The target is the cytoplasmic chaperone TorD from Gammaproteobacteria, possibly just one domain of it: MTREEALNTAVKIVGGQTALANALSVKTGRGIRQQHIWNWLNRDGGLPAAYAPLVQSLCEEYGGSISCHDLCPEFYPMGASEPVSAN

The starting binder is an antibody Fv: VH: QVQLQQPGADLVRPGVSVKLSCKASGYTFTLYIINWVKQRPGQGLEWIGMIQPYVDLRRLSQKFKDKATLTVDKSSSTAYMQLSSPTSEDSAVYYCARMAIETGAFDYWGQGTLVTVSA VL: DIVLTQSPASLTVSLGQRATISCRASKSLSRSGSNTLEWYQQKPGQPPKLLIYRFSNLASGIPARFSGSGSRTDFTLTINPVEADDVATYYCQQTLQLPATFGGGTKLEIK

Predicted structure:
Amino acid sequence: MTREEALNTAVKIVGGQTALANALSVKTGRGIRQQHIWNWLNRDGGLPAAYAPLVQSLCEEYGGSISCHDLCPEFYPMGASEPVSAN
Amino acid sequence: QVQLQQPGADLVRPGVSVKLSCKASGYTFTLYIINWVKQRPGQGLEWIGMIQPYVDLRRLSQKFKDKATLTVDKSSSTAYMQLSSPTSEDSAVYYCARMAIETGAFDYWGQGTLVTVSA
Amino acid sequence: DIVLTQSPASLTVSLGQRATISCRASKSLSRSGSNTLEWYQQKPGQPPKLLIYRFSNLASGIPARFSGSGSRTDFTLTINPVEADDVATYYCQQTLQLPATFGGGTKLEIK
């Protein structure tokens, strides 16, 4: 699964790019718009690493599962830097 | 004005856990990951771990997984790091630092807390 | 873990000269055409201060005499010209992957 595929999975779980942008805006207090999500998917090579924990949490709220490792596999490697368990 | 406020010093007895604080102001606390960094006297910087305050997501370096516990209090915009079972090896300055959302750089740092573990 | 090796460990220069500090990574830091390597300045008794982010971008408020260059595994911080205020220890850091490791530091002194 590529970073872009993982982000697109998160978009589907939350209910669309606009829905994800709105939910992230609520969590961050920033004006995140659908265009930001589109740019991450199509221009920027995926989600910025600092957003990954918020997106993971949002997906869990919507009954889905996408991890920080899925979203940003280089920054959040499996097992090496985590406490007893992976997220 | 972004600030991360840390107490200047904390004197700690061996084996008695200590909880270090990092109070954030001047920005939306829940937006930014807080990192913790150790620096022993006259030595370099060592990354301890990070916490995302809104979702309480934590990552620790393997070296510190059994030594440090990271928490936040969102209502007071304060991040905490607890050191368990301190020894003389834990005597150091401990910094908190904010991670810039778009770049991942540590753009703002606290002044650091000097922890001294007395025998 | 990504190991960052800085050289030299210490450097003494005259005012007005160029100072060059090297940071070499044990793994390529390139991702999507960018390199996640930061430079910090630390003066005695102070926290580190961000100088350069993403290997070559000058942080806000940092004078243009500081610059960063490099790619993949080999990165350089350049201070030109060196001023008295630049006496400090300089650290590189990678933020490609956790743990977000630092280099060992380079101490800059003035003759």

Numbering runs sequentially along each chain. Binder residues carry HC (heavy chain) or LC (light chain), and unprefixed residues belong to the target. The structures are computed models, so read every effect on binding as a prediction rather than a measurement.

The site combines helices and loops. Initially, HC CDR-H1 lies against Thr28, Arg30 and Ala50, while CDR-H2 covers Lys27, Pro53, Leu54 and Ser57. CDR-H3 reaches Arg30, Ala50, Tyr51 and Phe75, and LC CDR-L3 runs along the loop from Glu74 to Tyr76. Each variant is built on and compared with the working design, the best one so far.

## Variant 1: HC 33 and 101

The thing to know about HC p.Ile33Trp with HC p.Ile101Val is that the pair is predicted to weaken the interaction greatly. Beforehand, HC Ile33 rests on Ala50, and HC Ile101 on Arg30, Ala50 and Tyr51. The variant has no reliable bound structure, and this result alone cannot separate the two replacements.

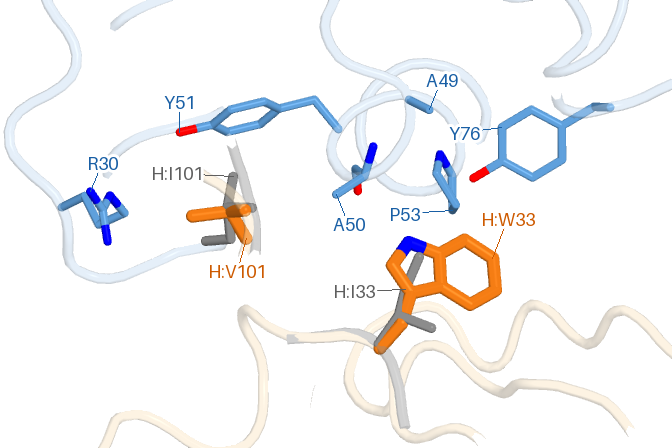
HC p.Ile33Trp and p.Ile101Val are overlaid on the earlier pose near Ala50 and Tyr51, with old side chains gray, new ones orange and target residues blue. The close-ups each come from a single predicted structure, whose polar contacts are dashed; the description keeps to bonds found in a majority of the models.

## Variant 2: HC 52

With HC p.Gln52Leu, predicted binding is far weaker than the working design's. HC Gln52 in CDR-H2 lies against Pro53 and Leu54. Leucine might seem suited to such nonpolar neighbors, yet no dependable pose emerges. Glutamine's unbranched reach or polar tip may matter.

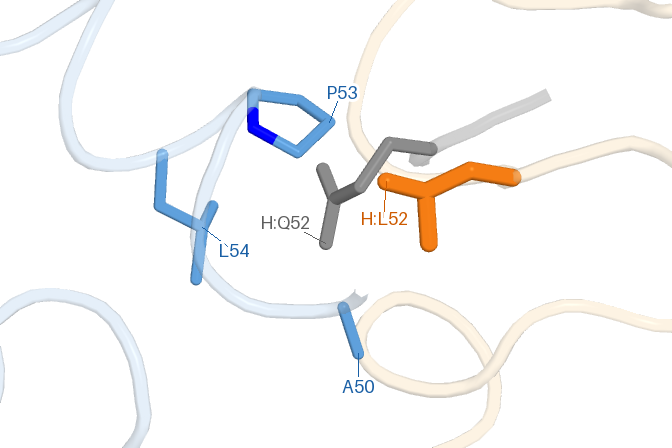
HC p.Gln52Leu is shown with Ala50, Pro53 and Leu54.

## Variant 3: HC 59

HC p.Arg59Tyr is classed as affinity-neutral by prediction. The CDR-H2 arginine only grazes Cys68, Tyr76 and Ser81 through Pro83, whereas tyrosine settles against Tyr76, Ala80 and Ser81. Firmer packing on this loop apparently brings no net benefit, and arginine stays.

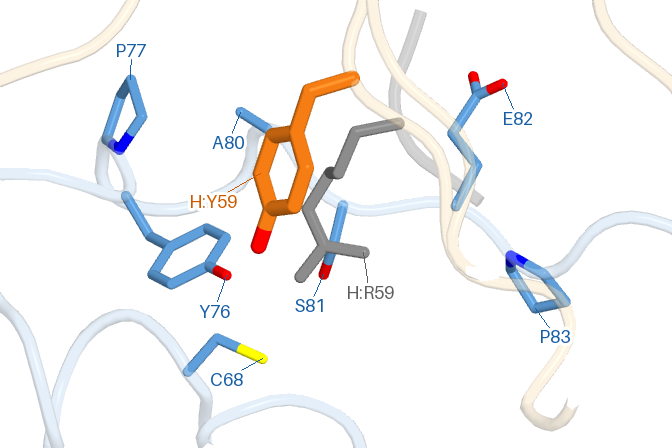
HC p.Arg59Tyr is shown with Tyr76, Ala80, Ser81 and Glu82.

## Variant 4: LC 98

The point about LC p.Leu98Arg is that it sharply weakens the predicted interaction. LC Leu98 in CDR-L3 nestles against Phe75 and Tyr76 and forms a backbone-to-backbone hydrogen bond with Phe75. Arginine yields no trustworthy pose, plausibly because a long, charged side chain suits this aromatic patch poorly.

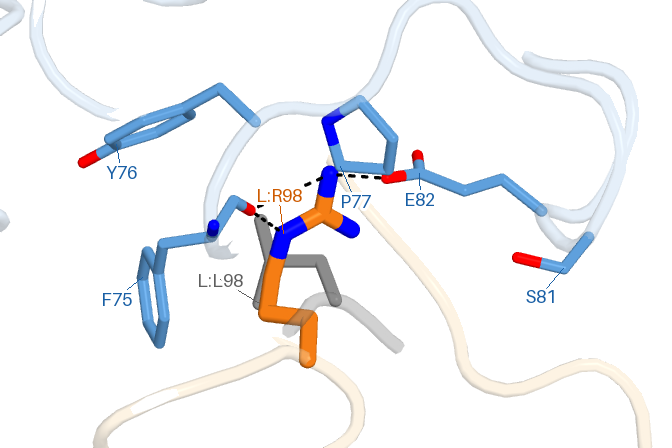
LC p.Leu98Arg is shown with Phe75, Tyr76 and Pro77.

## Variant 5: HC 33

Assessed alone, HC p.Ile33Trp is predicted to bind far less strongly than the working design. The bound arrangement again becomes uncertain, suggesting that tryptophan cannot fit where isoleucine meets Ala50. This replacement suffices to explain variant 1, leaving the effect of HC p.Ile101Val unknown.

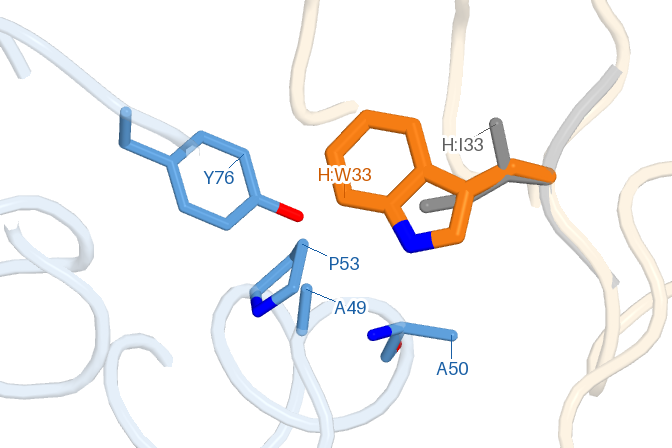
HC p.Ile33Trp is overlaid on the earlier pose beside Ala49, Ala50, Pro53 and Tyr76.

## Variant 6: HC 31

For HC p.Leu31Ile, the computed classification is affinity-enhancing. Both side chains contact Thr28 and Arg30 from CDR-H1, but the variant adds contact between HC Met99 and Ala50. Moving the branch closer to the backbone may subtly reseat the loops. This becomes the working design.

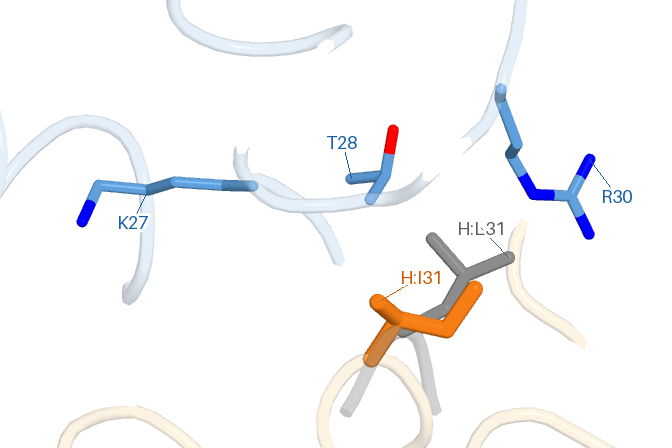
HC p.Leu31Ile is shown with Lys27, Thr28 and Arg30.

## Variant 7: HC 34

What to know about HC p.Ile34Leu is that it leaves the predicted interaction essentially alone. Neither residue makes lasting contact with the target, so this conservative CDR-H1 swap probably goes unfelt at the interface. Isoleucine stays.

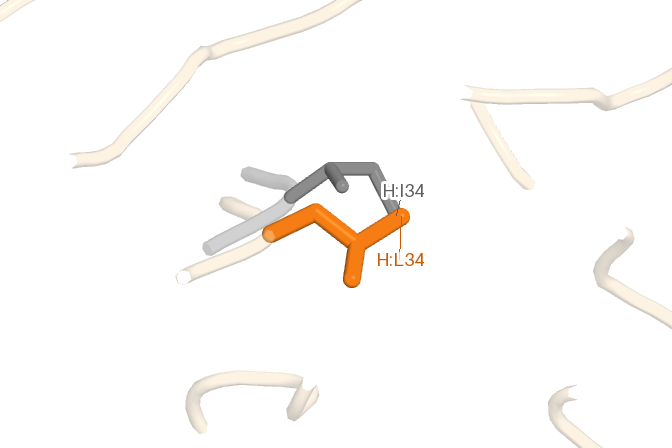
HC p.Ile34Leu is shown with no target residue close enough to draw.

## Variant 8: HC 33

The HC p.Ile33Phe variant is expected to bind less strongly than the working design. Isoleucine now only brushes Ala50 and Tyr76, while phenylalanine presses on Pro53 and Tyr76. HC Met50 gains Phe75, and HC Glu102 hydrogen-bonds to Tyr51. However, HC Val55 loses Ser57, HC Leu57 loses Pro53, and HC Met99 loses Ala50. The ring seems to make its contacts at its neighbors' expense and is not kept.

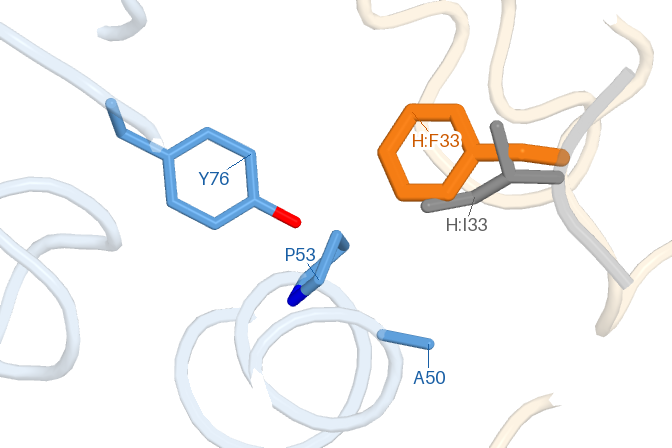
HC p.Ile33Phe is shown with Ala50, Pro53 and Tyr76.

## Variant 9: HC 28 and 56

Together, HC p.Thr28Asn and HC p.Asp56Asn are predicted to be affinity-enhancing. Neither original residue holds a stable target contact. HC Asn28 in CDR-H1 now hydrogen-bonds to the backbone of the target's Thr28, while HC Asn56 in CDR-H2 removes a negative charge and still makes no lasting contact. The bond is a plausible explanation, but neither replacement is tested alone. Both enter the working design.

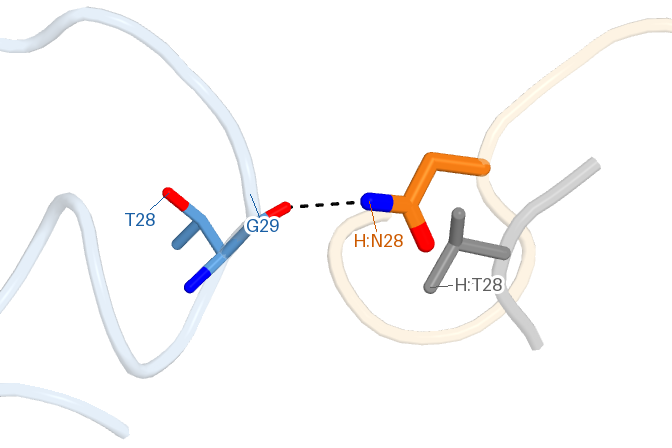
HC p.Thr28Asn is shown with the target's Thr28 and Gly29.

## Variant 10: HC 33

The finding for HC p.Ile33Phe on this updated background is that it weakens the modeled interaction. The ring trades isoleucine's light touch on Ala50 and Tyr76 for packing on Pro53. Despite gains elsewhere, HC Ile31 loses Arg30, HC Met50 loses Tyr76, and HC Met99 again loses Ala50. Crowding remains a reasonable reading, and isoleucine stays.

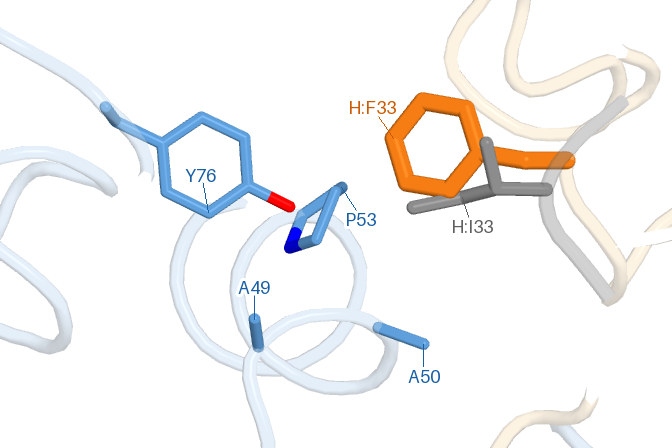
HC p.Ile33Phe is shown with Ala49, Ala50, Pro53 and Tyr76.

## Variant 11: HC 33

With HC p.Ile33Val, computed binding falls far below that of the working design. Valine gives up even the faint contacts with Ala50 and Tyr76, and the binder shifts. New contacts form, but those of HC Ile31 with Arg30, HC Leu57 with Pro53 and HC Met99 with Ala50 disappear. Since both larger and smaller residues fare worse, HC Ile33 may act as a closely sized spacer.

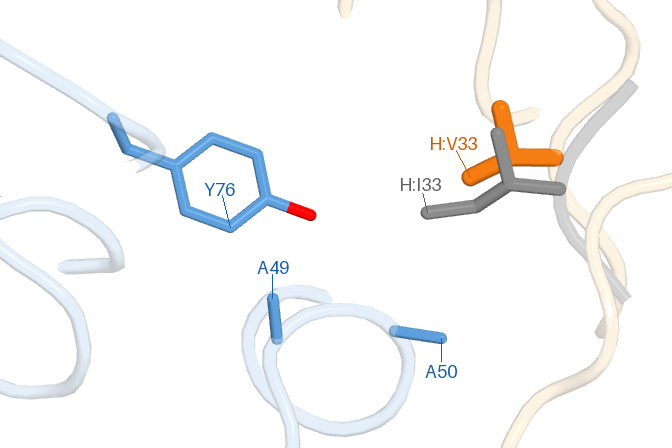
HC p.Ile33Val is shown with Ala49, Ala50 and Tyr76.

## Variant 12: HC 52 and 59

The combination of HC p.Gln52Glu and HC p.Arg59Leu is classed as strongly affinity-reducing in the models. Glutamine had rested on Pro53 and Leu54, and arginine had skimmed Cys68, Tyr76 and Ala80. No convincing pose remains. A charge beside that nonpolar helix surface could be costly, but either replacement might be responsible.

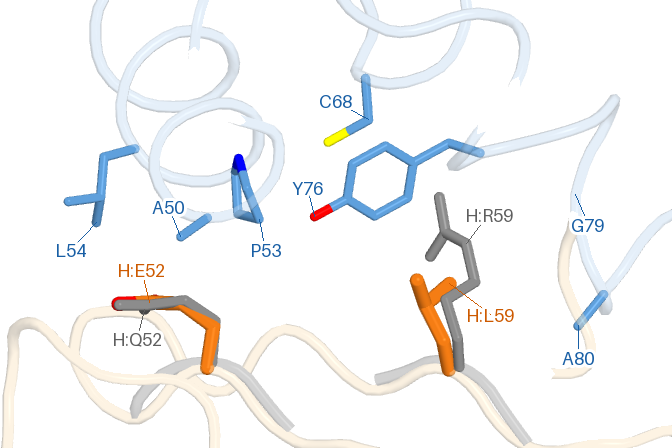
HC p.Gln52Glu and p.Arg59Leu are overlaid on the earlier pose near Pro53, Leu54, Tyr76 and Ala80.

## Variant 13: HC 101

The thing to note about HC p.Ile101Leu is that the predicted interaction hardly changes. Leucine preserves the CDR-H3 packing on Arg30, Ala50 and Tyr51, suggesting room for either shape. Elsewhere, HC Glu102 gains a hydrogen bond to Tyr51 and LC Arg31 meets Arg3, while HC Met50 loses Tyr76. Isoleucine is retained.

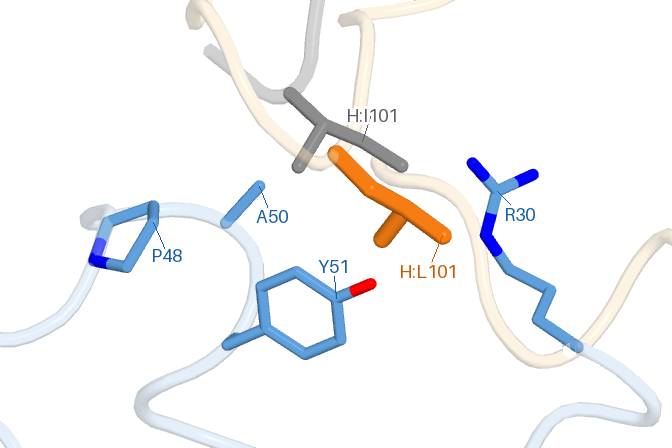
HC p.Ile101Leu is shown with Arg30, Pro48, Ala50 and Tyr51.

## Variant 14: LC 98

The LC p.Leu98Lys variant is modeled as binding much less strongly than the working design. Lysine touches Pro77, abandoning leucine's packing on Phe75 and Tyr76 and its backbone bond. The binder moves, and backbone hydrogen bonds from LC Leu96 to Phe75 and LC Arg31 to Gly45 also vanish. Even backbone bonds, it seems, depend on a side chain that holds the loop in place.

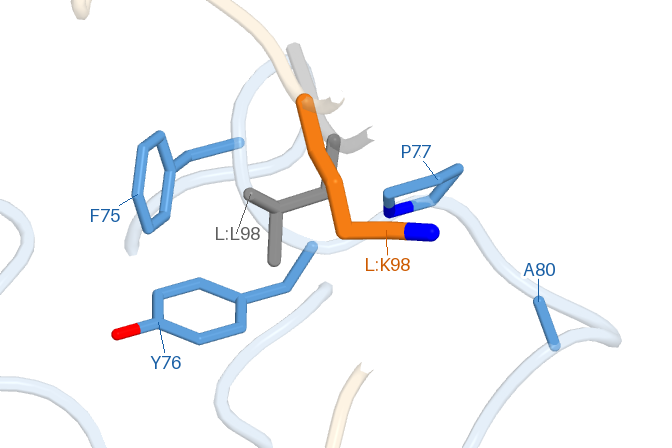
LC p.Leu98Lys is shown with Phe75, Tyr76, Pro77 and Ala80.

## Variant 15: HC 57

The prediction classes HC p.Leu57Phe as affinity-enhancing. From CDR-H2, leucine reaches only Pro53. Phenylalanine keeps that contact and adds Cys68 and Tyr76, bridging the helical surface and the aromatic loop. Its broad ring probably fills available space, since no neighboring contacts are lost. This becomes the working design.

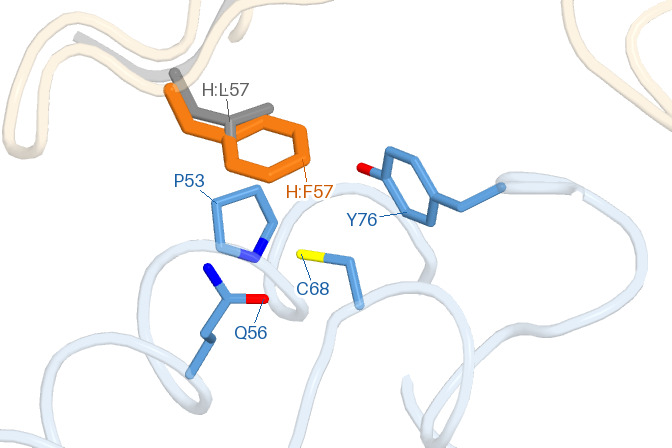
HC p.Leu57Phe is shown with Pro53, Gln56, Cys68 and Tyr76.

## Variant 16: HC 57 and LC 96

The result for HC p.Phe57Leu with LC p.Leu96Phe is a weaker predicted interaction. HC Leu57 contacts Pro53 and Val84 but gives up Cys68 and Tyr76. In CDR-L3, LC Phe96 packs against Glu74 and makes a backbone hydrogen bond with Phe75, both of which leucine barely reached. Undoing the preceding replacement likely contributes, while the LC replacement's own effect is unresolved. Neither is kept.

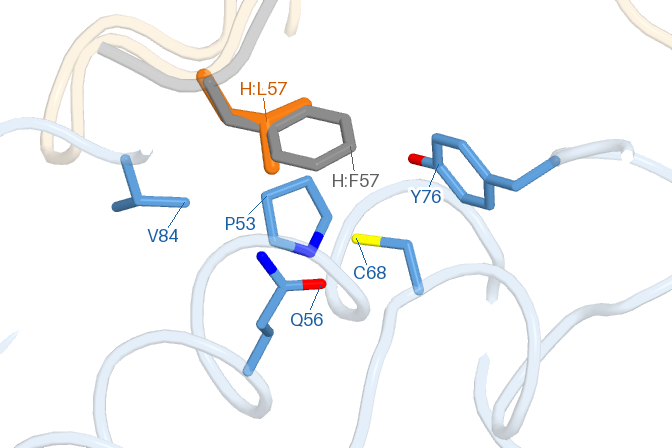
HC p.Phe57Leu is shown with Pro53, Cys68, Tyr76 and Val84.

## Variant 17: HC 57

With HC p.Phe57Ser, binding is predicted to be far weaker than the working design's. Serine retains Pro53 but loses Cys68 and Tyr76, and new contacts from HC Met50 to Phe75 and HC Arg59 to Tyr76 do not compensate. The order of phenylalanine, leucine, then serine suggests that nonpolar bulk matters here.

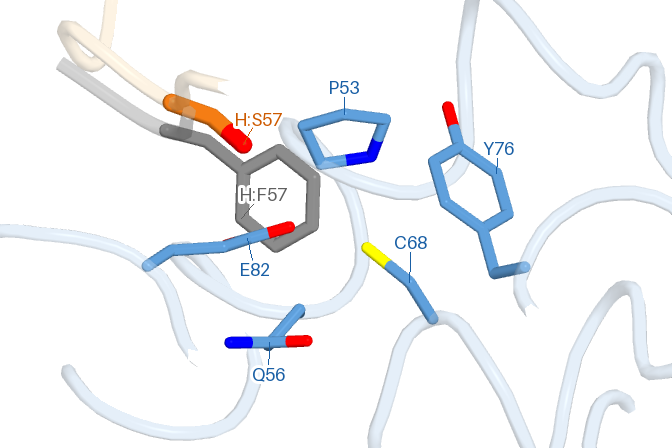
HC p.Phe57Ser is shown with Pro53, Cys68 and Tyr76.

## The final design and the target's preferences

The best design is variant 15, carrying HC p.Thr28Asn, p.Leu31Ile, p.Asp56Asn and p.Leu57Phe: VH: QVQLQQPGADLVRPGVSVKLSCKASGYNFTIYIINWVKQRPGQGLEWIGMIQPYVNFRRLSQKFKDKATLTVDKSSSTAYMQLSSPTSEDSAVYYCARMAIETGAFDYWGQGTLVTVSA VL: DIVLTQSPASLTVSLGQRATISCRASKSLSRSGSNTLEWYQQKPGQPPKLLIYRFSNLASGIPARFSGSGSRTDFTLTINPVEADDVATYYCQQTLQLPATFGGGTKLEIK

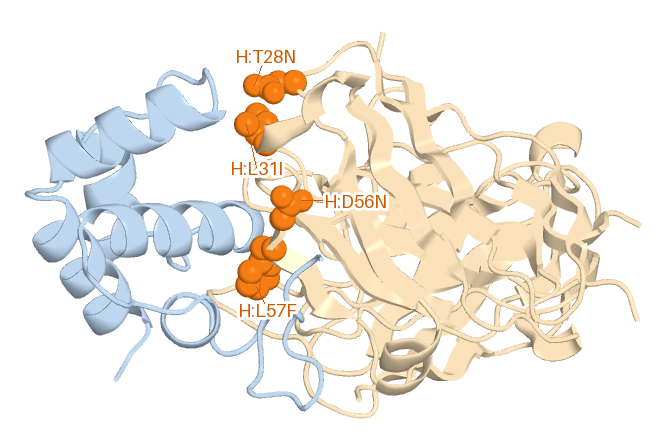
The final complex shows the target in pale blue, the binder in pale orange and the side chains that differ from the start as orange spheres.

This design is predicted to bind far better than the start, with a confidently modeled interface. Around its nonpolar center, HC Tyr32 hydrogen-bonds to Arg30, and salt bridges join HC Arg59 to Glu82 and LC Arg31 to Glu74.

The predictions favor closely fitted packing across Ala50, Pro53, Leu54, Phe75 and Tyr76. That means an aromatic ring at HC 57 to span Pro53, Cys68 and Tyr76, leucine at LC 98 against the aromatic loop, isoleucine at HC 33, and glutamine at HC 52. Near the target's Thr28, they favor isoleucine at HC 31 and asparagine at HC 28, the latter tested only alongside HC Asn56. HC 101 accepts isoleucine or leucine, and HC 59 arginine or tyrosine.

They argue against positive charge at LC 98, a small polar residue at HC 57, leucine at HC 52, and either enlarging or shrinking HC 33. In these models, extra bulk helps where it adds contact without displacing its neighbors.